# Antibody changes against an Imm33 domain protein

The target was a bacterial immunity protein Imm33 domain-containing protein.

Target sequence: MINNSDFGGFIVSNNILEGKPIRYTFRDQSSIPQLNGWNLLSIEDDEEYLSDAANFKILGADSIYEIAPVMLEIFEAPYGTDLCWLYEEGVHVGFYDLIEERETTIEEILSSAK

Starting Fv, with heavy (HC) and light (LC) chains each numbered sequentially: VH: QVQLQESGPGLVKPSETLSLTCTVSGFSNDVYADHWVRQAPGKGLEWLGVIDSDDITKYNTPFTSRLTISVDTSKNQFSLKLSSVTAADTAVYYCARLAILYSFHWGQGTLVTVSS VL: EIVLTQSPDFQSVTPKEKVTITCRASQSVGENLHWYQQKPDQSPKLLIKHVNRLESGIPSRFSGSGSGTDFTLTINSLEAEDAATYYCQQDDNGRLTFGQGTKLEIK

This is the structural model for those sequences.
Amino acid sequence: MINNSDFGGFIVSNNILEGKPIRYTFRDQSSIPQLNGWNLLSIEDDEEYLSDAANFKILGADSIYEIAPVMLEIFEAPYGTDLCWLYEEGVHVGFYDLIEERETTIEEILSSAK
Amino acid sequence: QVQLQESGPGLVKPSETLSLTCTVSGFSNDVYADHWVRQAPGKGLEWLGVIDSDDITKYNTPFTSRLTISVDTSKNQFSLKLSSVTAADTAVYYCARLAILYSFHWGQGTLVTVSS
Amino acid sequence: EIVLTQSPDFQSVTPKEKVTITCRASQSVGENLHWYQQKPDQSPKLLIKHVNRLESGIPSRFSGSGSGTDFTLTINSLEAEDAATYYCQQDDNGRLTFGQGTKLEIK
């Protein structure tokens, strides 16, 4: 089900793959057809880190399911979606919408116009 | 550090083929798109075309009959050929690589003059 | 073809003033609109990507806004080093176009 080429590739920080929590998730329009536009960043990913493509991996849906399954739930959210991950006791409990500047739900994320 | 360097003849005779090569170094990601852009003296930027890491090409419409963009992965190079050139093709030619996170790396540019 | 039209073509500006440059697209480009700075005899330098995201190393006095067809580059408190030509650029699945450019001079 989740190993499906229709999902394309997610850009994931190496810091996340090395165990740091996901802090930011956003969807950009991409001109590279292998990419679905989703990016997953750690809070430790500063401007210099972001400027180097070697600091990131491109992951398919199977790999994303193992580290961040909620990304498959919000996959269809429009380009321009910009989210901060909220945690309680190390567990992801929700999203903060950085555009609307409020806590949000998966339903609201999927229904946003962009 | 990612670096792009254009190379090729700086002078081309009318009706001949303009041929340039871009050599990429310091890049290790397998997903990218390689562009050629030119700028006539005193004018704006003009996109010529792209070849991506899956070898899919797209050319700007006025150039589709004259332009070929190709890649030599073993040499970390991509190339431009523009046939049947005229004085209107005199420009600075830039190569550029688009990487993930919309990181766009540009060469320094090379002037190509079309003259008898 | 998507055509980008910038305004103004040229502007002479006093240091420390605010500058606004506009870019209008002939059809919607969503958020796939980017801004470049080019100084004489240099290659273009990406300033802002996807409308409003500053490229690494770009001073915070630069900002971008807009959506769809109407976009703005703003320079707050202009500095002498900002004298350059500015281009907007759209990306339509790998097909690029650039605006005609806005030349900015400092008094």

All structures were modeled, and the effects on binding are computed estimates that no experiment has tested.

## 1. LC H50R/R53K

LC H50 lay against target D28 and hydrogen-bonded to the Q29 backbone, while LC R53 rested on target F26 and formed a salt bridge with D28. The double mutant underperformed in silico and was dropped. LC R50 paired with target D28, but LC K53 found no lasting partner, suggesting that positive charge alone could not replace arginine's flat guanidinium group.

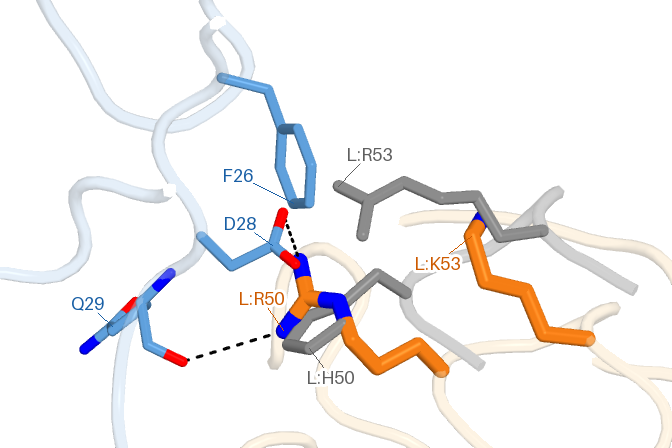
LC H50R/R53K near target F26, D28 and Q29, with old side chains gray, new ones orange and target residues blue. Here and below, any dashes link polar atoms that lie close in one sampled model; the description keeps to bonds found in a majority of the models.

## 2. HC L98T/L101F

In CDR-H3, HC L98 contacted target I32, and HC L101 contacted target I11 and F56. These changes were predicted to impair binding severely and were discarded. HC T98 only grazed target I32, while HC F101 exchanged target I11 for L50. Either change may have loosened the hydrophobic packing.

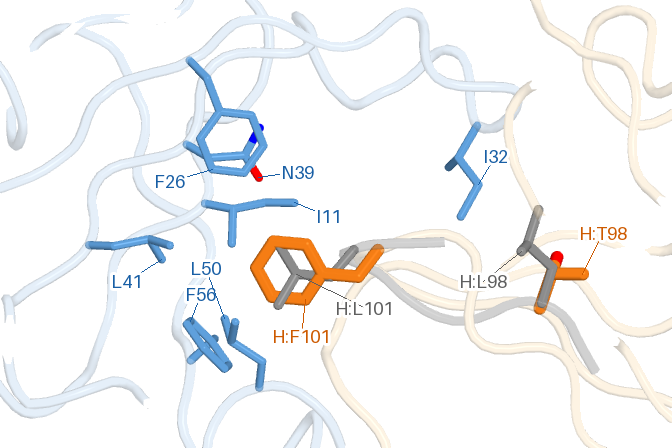
HC L98T/L101F with target I11, I32, L50 and F56.

## 3. LC N52R

LC N52, in CDR-L2, had no consistent target contact. Arginine was computed to be favorable and entered the parent sequence. It reached target I99, while LC H50 gained a hydrogen bond to target D28 and LC R53 a salt bridge to target D82. The long, basic side chain probably settled the loop against this acidic surface, outweighing the loss of CDR-L1 backbone bonds to target Q29.

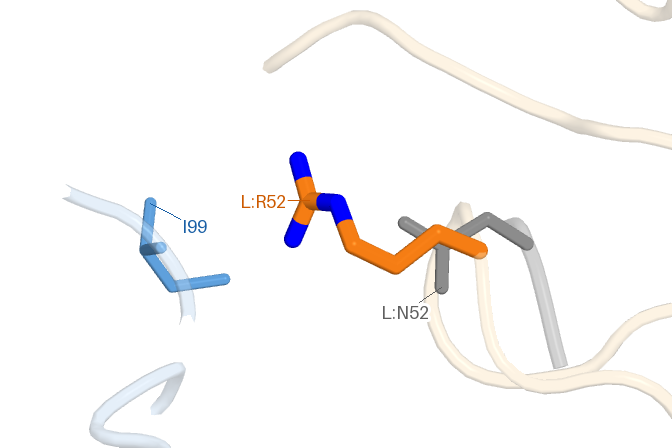
LC N52R beside target I99.

## 4. HC L101F/LC N32Y

HC L101 now sat against target I11, N39 and F56, and LC N32 against target Q29. The predicted effect was negative, so the parent sequence stood. HC F101 traded target N39 for L50, LC Y32 stayed on target Q29, and LC H50 lost its hold on target D28 and Q29. Either ring may have been too bulky.

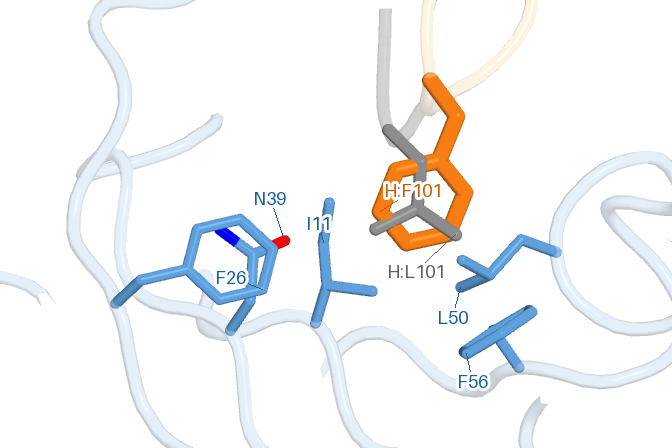
HC L101F among target I11, N39, L50 and F56.

## 5. HC A33L

HC A33, in CDR-H1, only brushed target I32. Leucine left predicted binding essentially unchanged and was not retained. It packed against target S31 and I32, but HC D54 lost its hydrogen bond to target Q34, perhaps canceling the gain.

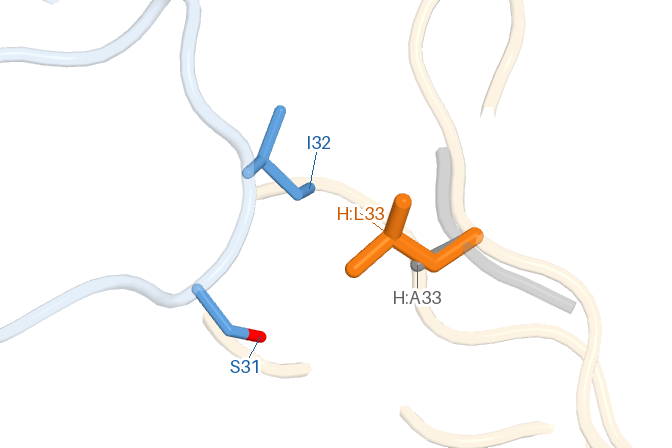
HC A33L next to target S31 and I32.

## 6. LC E31N/N93D

LC E31 made glancing contact with target G80, as LC N93 did with target S31. The pair was computed to be neutral and was set aside. LC N31 hydrogen-bonded to target D28 and the Q29 backbone, while LC D93 remained peripheral. The new bonds may merely have repaid the cost of displacing water.

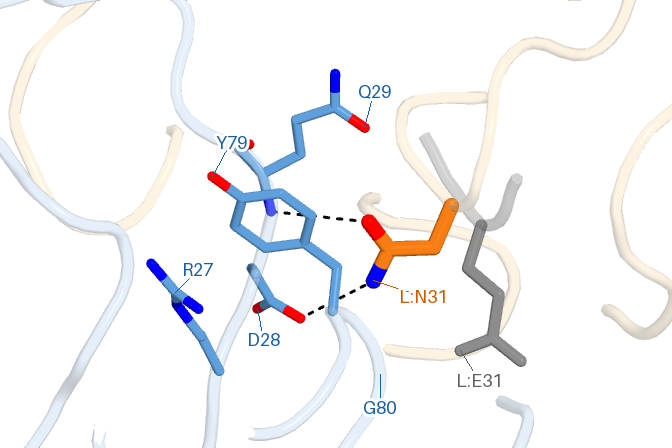
LC E31N with target D28, Q29, Y79 and G80.

## 7. LC R53L

LC R53 lay across target F26 and D28, forming salt bridges with D28 and D82. Leucine was expected to reduce affinity sharply and was rejected. It made no stable contact, and neighboring LC R52 and S56 lost interactions too. Arginine's reach and charge apparently anchored the whole loop.

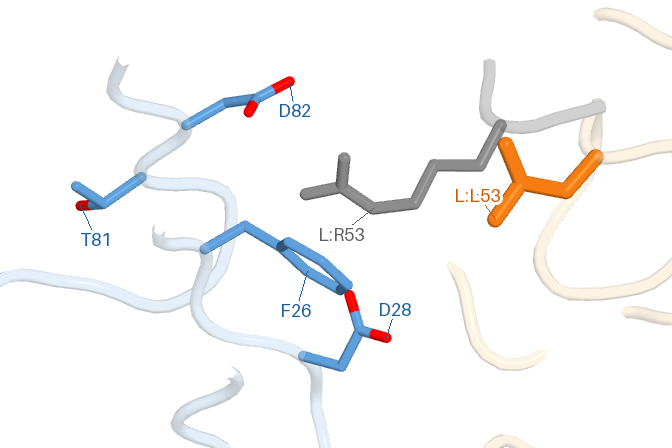
LC R53L near target F26, D28 and D82.

## 8. LC H50K

LC H50 hydrogen-bonded to both target D28 and the Q29 backbone. The lysine mutant underperformed badly in silico, leaving histidine in place. Lysine kept the backbone bond but lost the bond to target D28, and LC R52 and HC L101 lost packing. Despite the nearby acid, side-chain geometry seemed to matter more than charge.

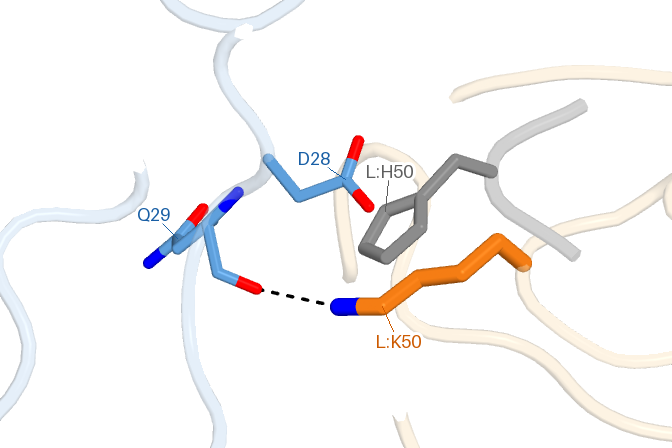
LC H50K beside target D28 and Q29.

## 9. HC I100L/L101S

HC I100 contacted target I11, A53 and F56, alongside HC L101 on target I11, N39 and F56. Computed to be strongly unfavorable, this mutant went no further. HC L100 kept target I11 but turned toward L35 and I58, and HC S101 only hydrogen-bonded to target N39. Both left target F56, a loss of nonpolar contact that the polar bond probably could not offset.

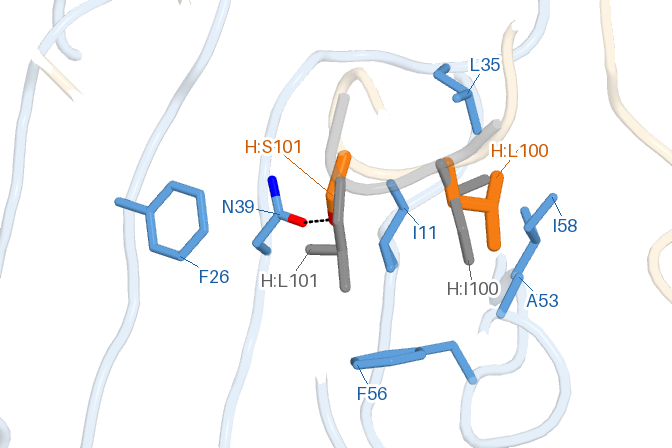
HC I100L/L101S among target I11, L35, N39, A53, F56 and I58.

## 10. HC L101I

This change replaced HC L101, nestled against target I11, N39 and F56, with its isomer. It was predicted to impair binding, and leucine stayed. Isoleucine kept target F56 but shifted toward S51, D52 and A53, while HC I100 lost target A53 and F56. Branching closer to the backbone likely disturbed how the two neighbors shared the patch.

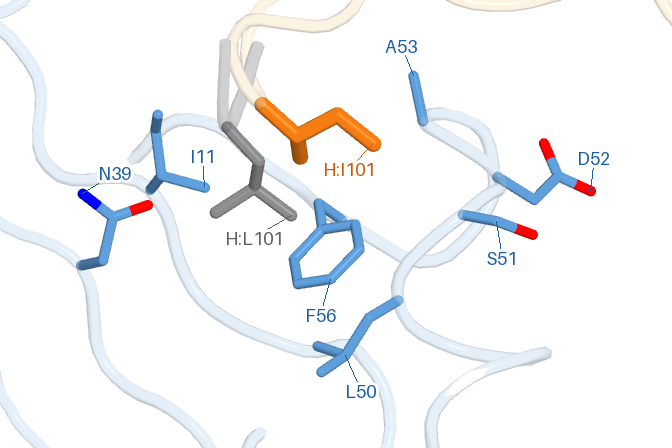
HC L101I with target I11, N39, S51, D52, A53 and F56.

## 11. HC I100L/LC R53S

HC I100 covered target I11, A53 and F56, while LC R53 engaged target F26, D28 and D82. The predicted effect was strongly negative, and neither change was kept. HC L100 touched target I11 and I58, and LC S53 had no persistent partner. The missing salt bridges offered a plausible explanation, as in mutant 7, although the HC change may have contributed.

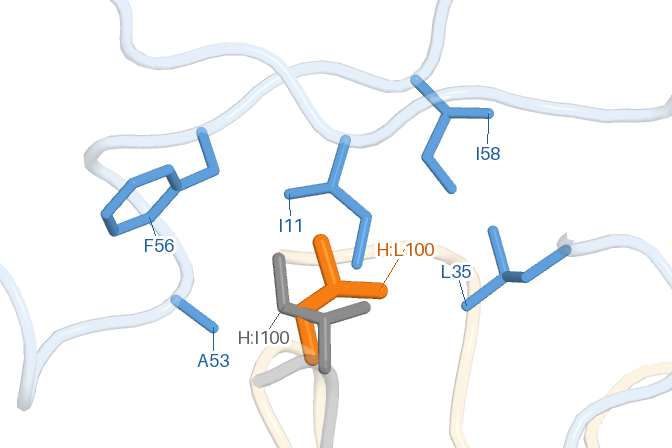
HC I100L near target I11, A53, F56 and I58.

## 12. HC N29H/LC E31N

HC N29, in CDR-H1, leaned on target A53, and LC E31 skimmed target G80. Together the changes were expected to enhance affinity, and both joined the parent sequence. HC H29 kept target A53, reached I58 and hydrogen-bonded to the F56 backbone. LC N31 again bonded to target D28 and Q29. Neutral mutant 6 hinted that the histidine ring's wider reach mattered, but it was never tried alone.

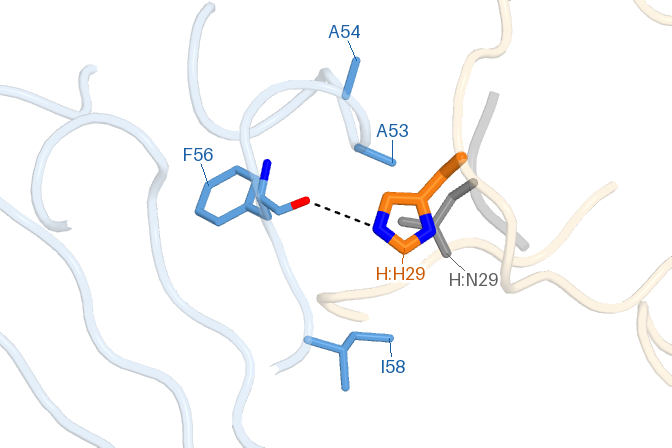
HC N29H beside target A53, F56 and I58.

## 13. HC S28T/LC N32S

HC S28 lay at the fringe of target A53 and A54, and LC N32 rested on target Q29. In silico, the mutant roughly matched the parent sequence, which remained unchanged. HC T28 grazed target A54 and LC S32 preserved the contact with target Q29, so these modest changes apparently altered little.

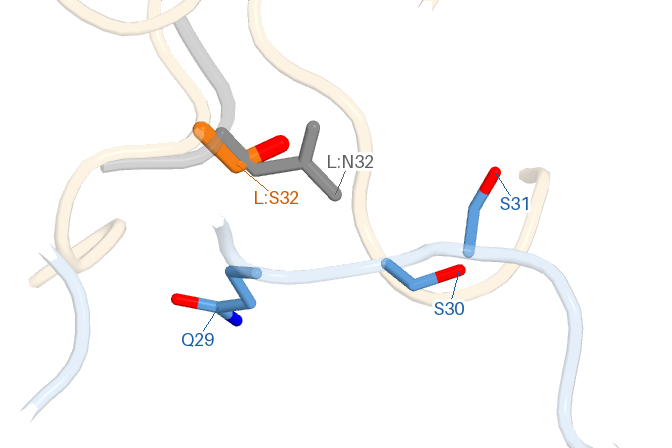
LC N32S with target Q29, S30 and S31.

## 14. HC A33L/LC N32S

HC A33 now lacked any regular target contact, while LC N32 still touched target Q29. This mutant outperformed the parent sequence in silico and replaced it. HC L33 packed against target S31 and I32, LC S32 stayed on target Q29, and HC D54 again lost its bond to target Q34. Both changes had made these contacts in neutral mutants, so the contacts did not explain the gain; the pairing or the background may have mattered.

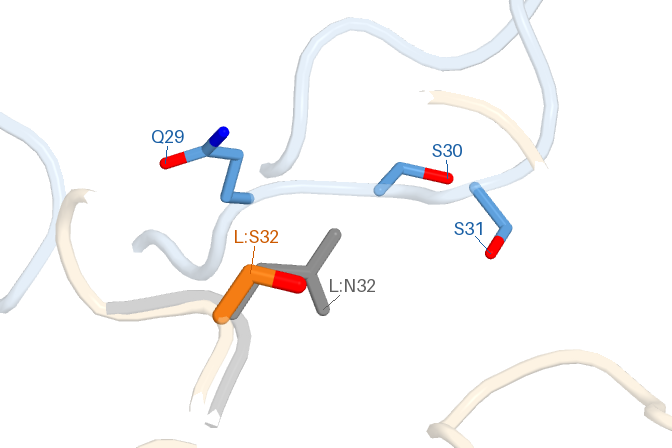
LC N32S alongside target Q29, S30 and S31.

## 15. HC I100Y/LC S32H

HC I100 still sat on target I11, A53 and F56, and LC S32 on target Q29. The pair was predicted to impair binding greatly and was discarded. HC Y100 added target I58 and hydrogen bonds to the A53 and F56 backbones, while LC H32 bonded to target S31 and the Q29 backbone. However, the antibody shifted, and HC H29, V31 and L33 each lost an existing contact. The larger rings may have gained local interactions at the expense of overall fit.

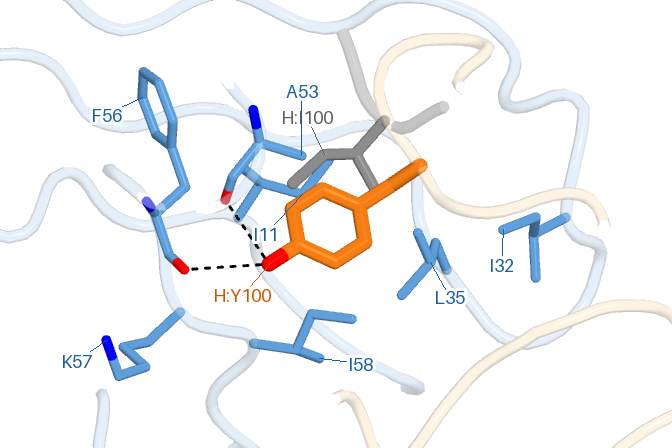
HC I100Y among target I11, A53, F56 and I58.

## The final design and what the target favored

Mutant 14 was the best overall. Carrying HC N29H/A33L and LC E31N/N32S/N52R, it far outperformed the starting Fv in silico, and its interface was modeled with confidence.

Final sequence: VH: QVQLQESGPGLVKPSETLSLTCTVSGFSHDVYLDHWVRQAPGKGLEWLGVIDSDDITKYNTPFTSRLTISVDTSKNQFSLKLSSVTAADTAVYYCARLAILYSFHWGQGTLVTVSS VL: EIVLTQSPDFQSVTPKEKVTITCRASQSVGNSLHWYQQKPDQSPKLLIKHVRRLESGIPSRFSGSGSGTDFTLTINSLEAEDAATYYCQQDDNGRLTFGQGTKLEIK

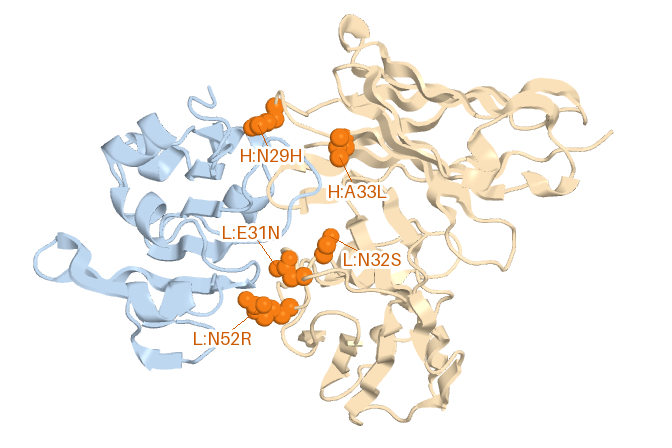
The final complex, with the target pale blue, the binder pale orange and side chains that differ from the start as orange spheres.

The predictions favored two anchors. At the acidic surface around target D28 and D82, they preferred a hydrogen-bonding histidine at LC 50 and arginines at LC 52 and 53, which combined salt bridges with packing on target I99 and F26, respectively. At the hydrophobic patch around target I11 and F56, they preferred isoleucine at HC 100 and leucine at HC 101. Supporting changes were favorable in pairs: histidine at HC 29 with asparagine at LC 31, and leucine at HC 33 with a small serine at LC 32.

The models argued against lysine at LC 50, replacing LC R53, and even an isomer swap at HC 101. Other replacements at HC 100 or 101 and rings at LC 32 also looked unfavorable, though they were tried only in double mutants. Additional contacts improved predicted binding only when both anchors stayed seated.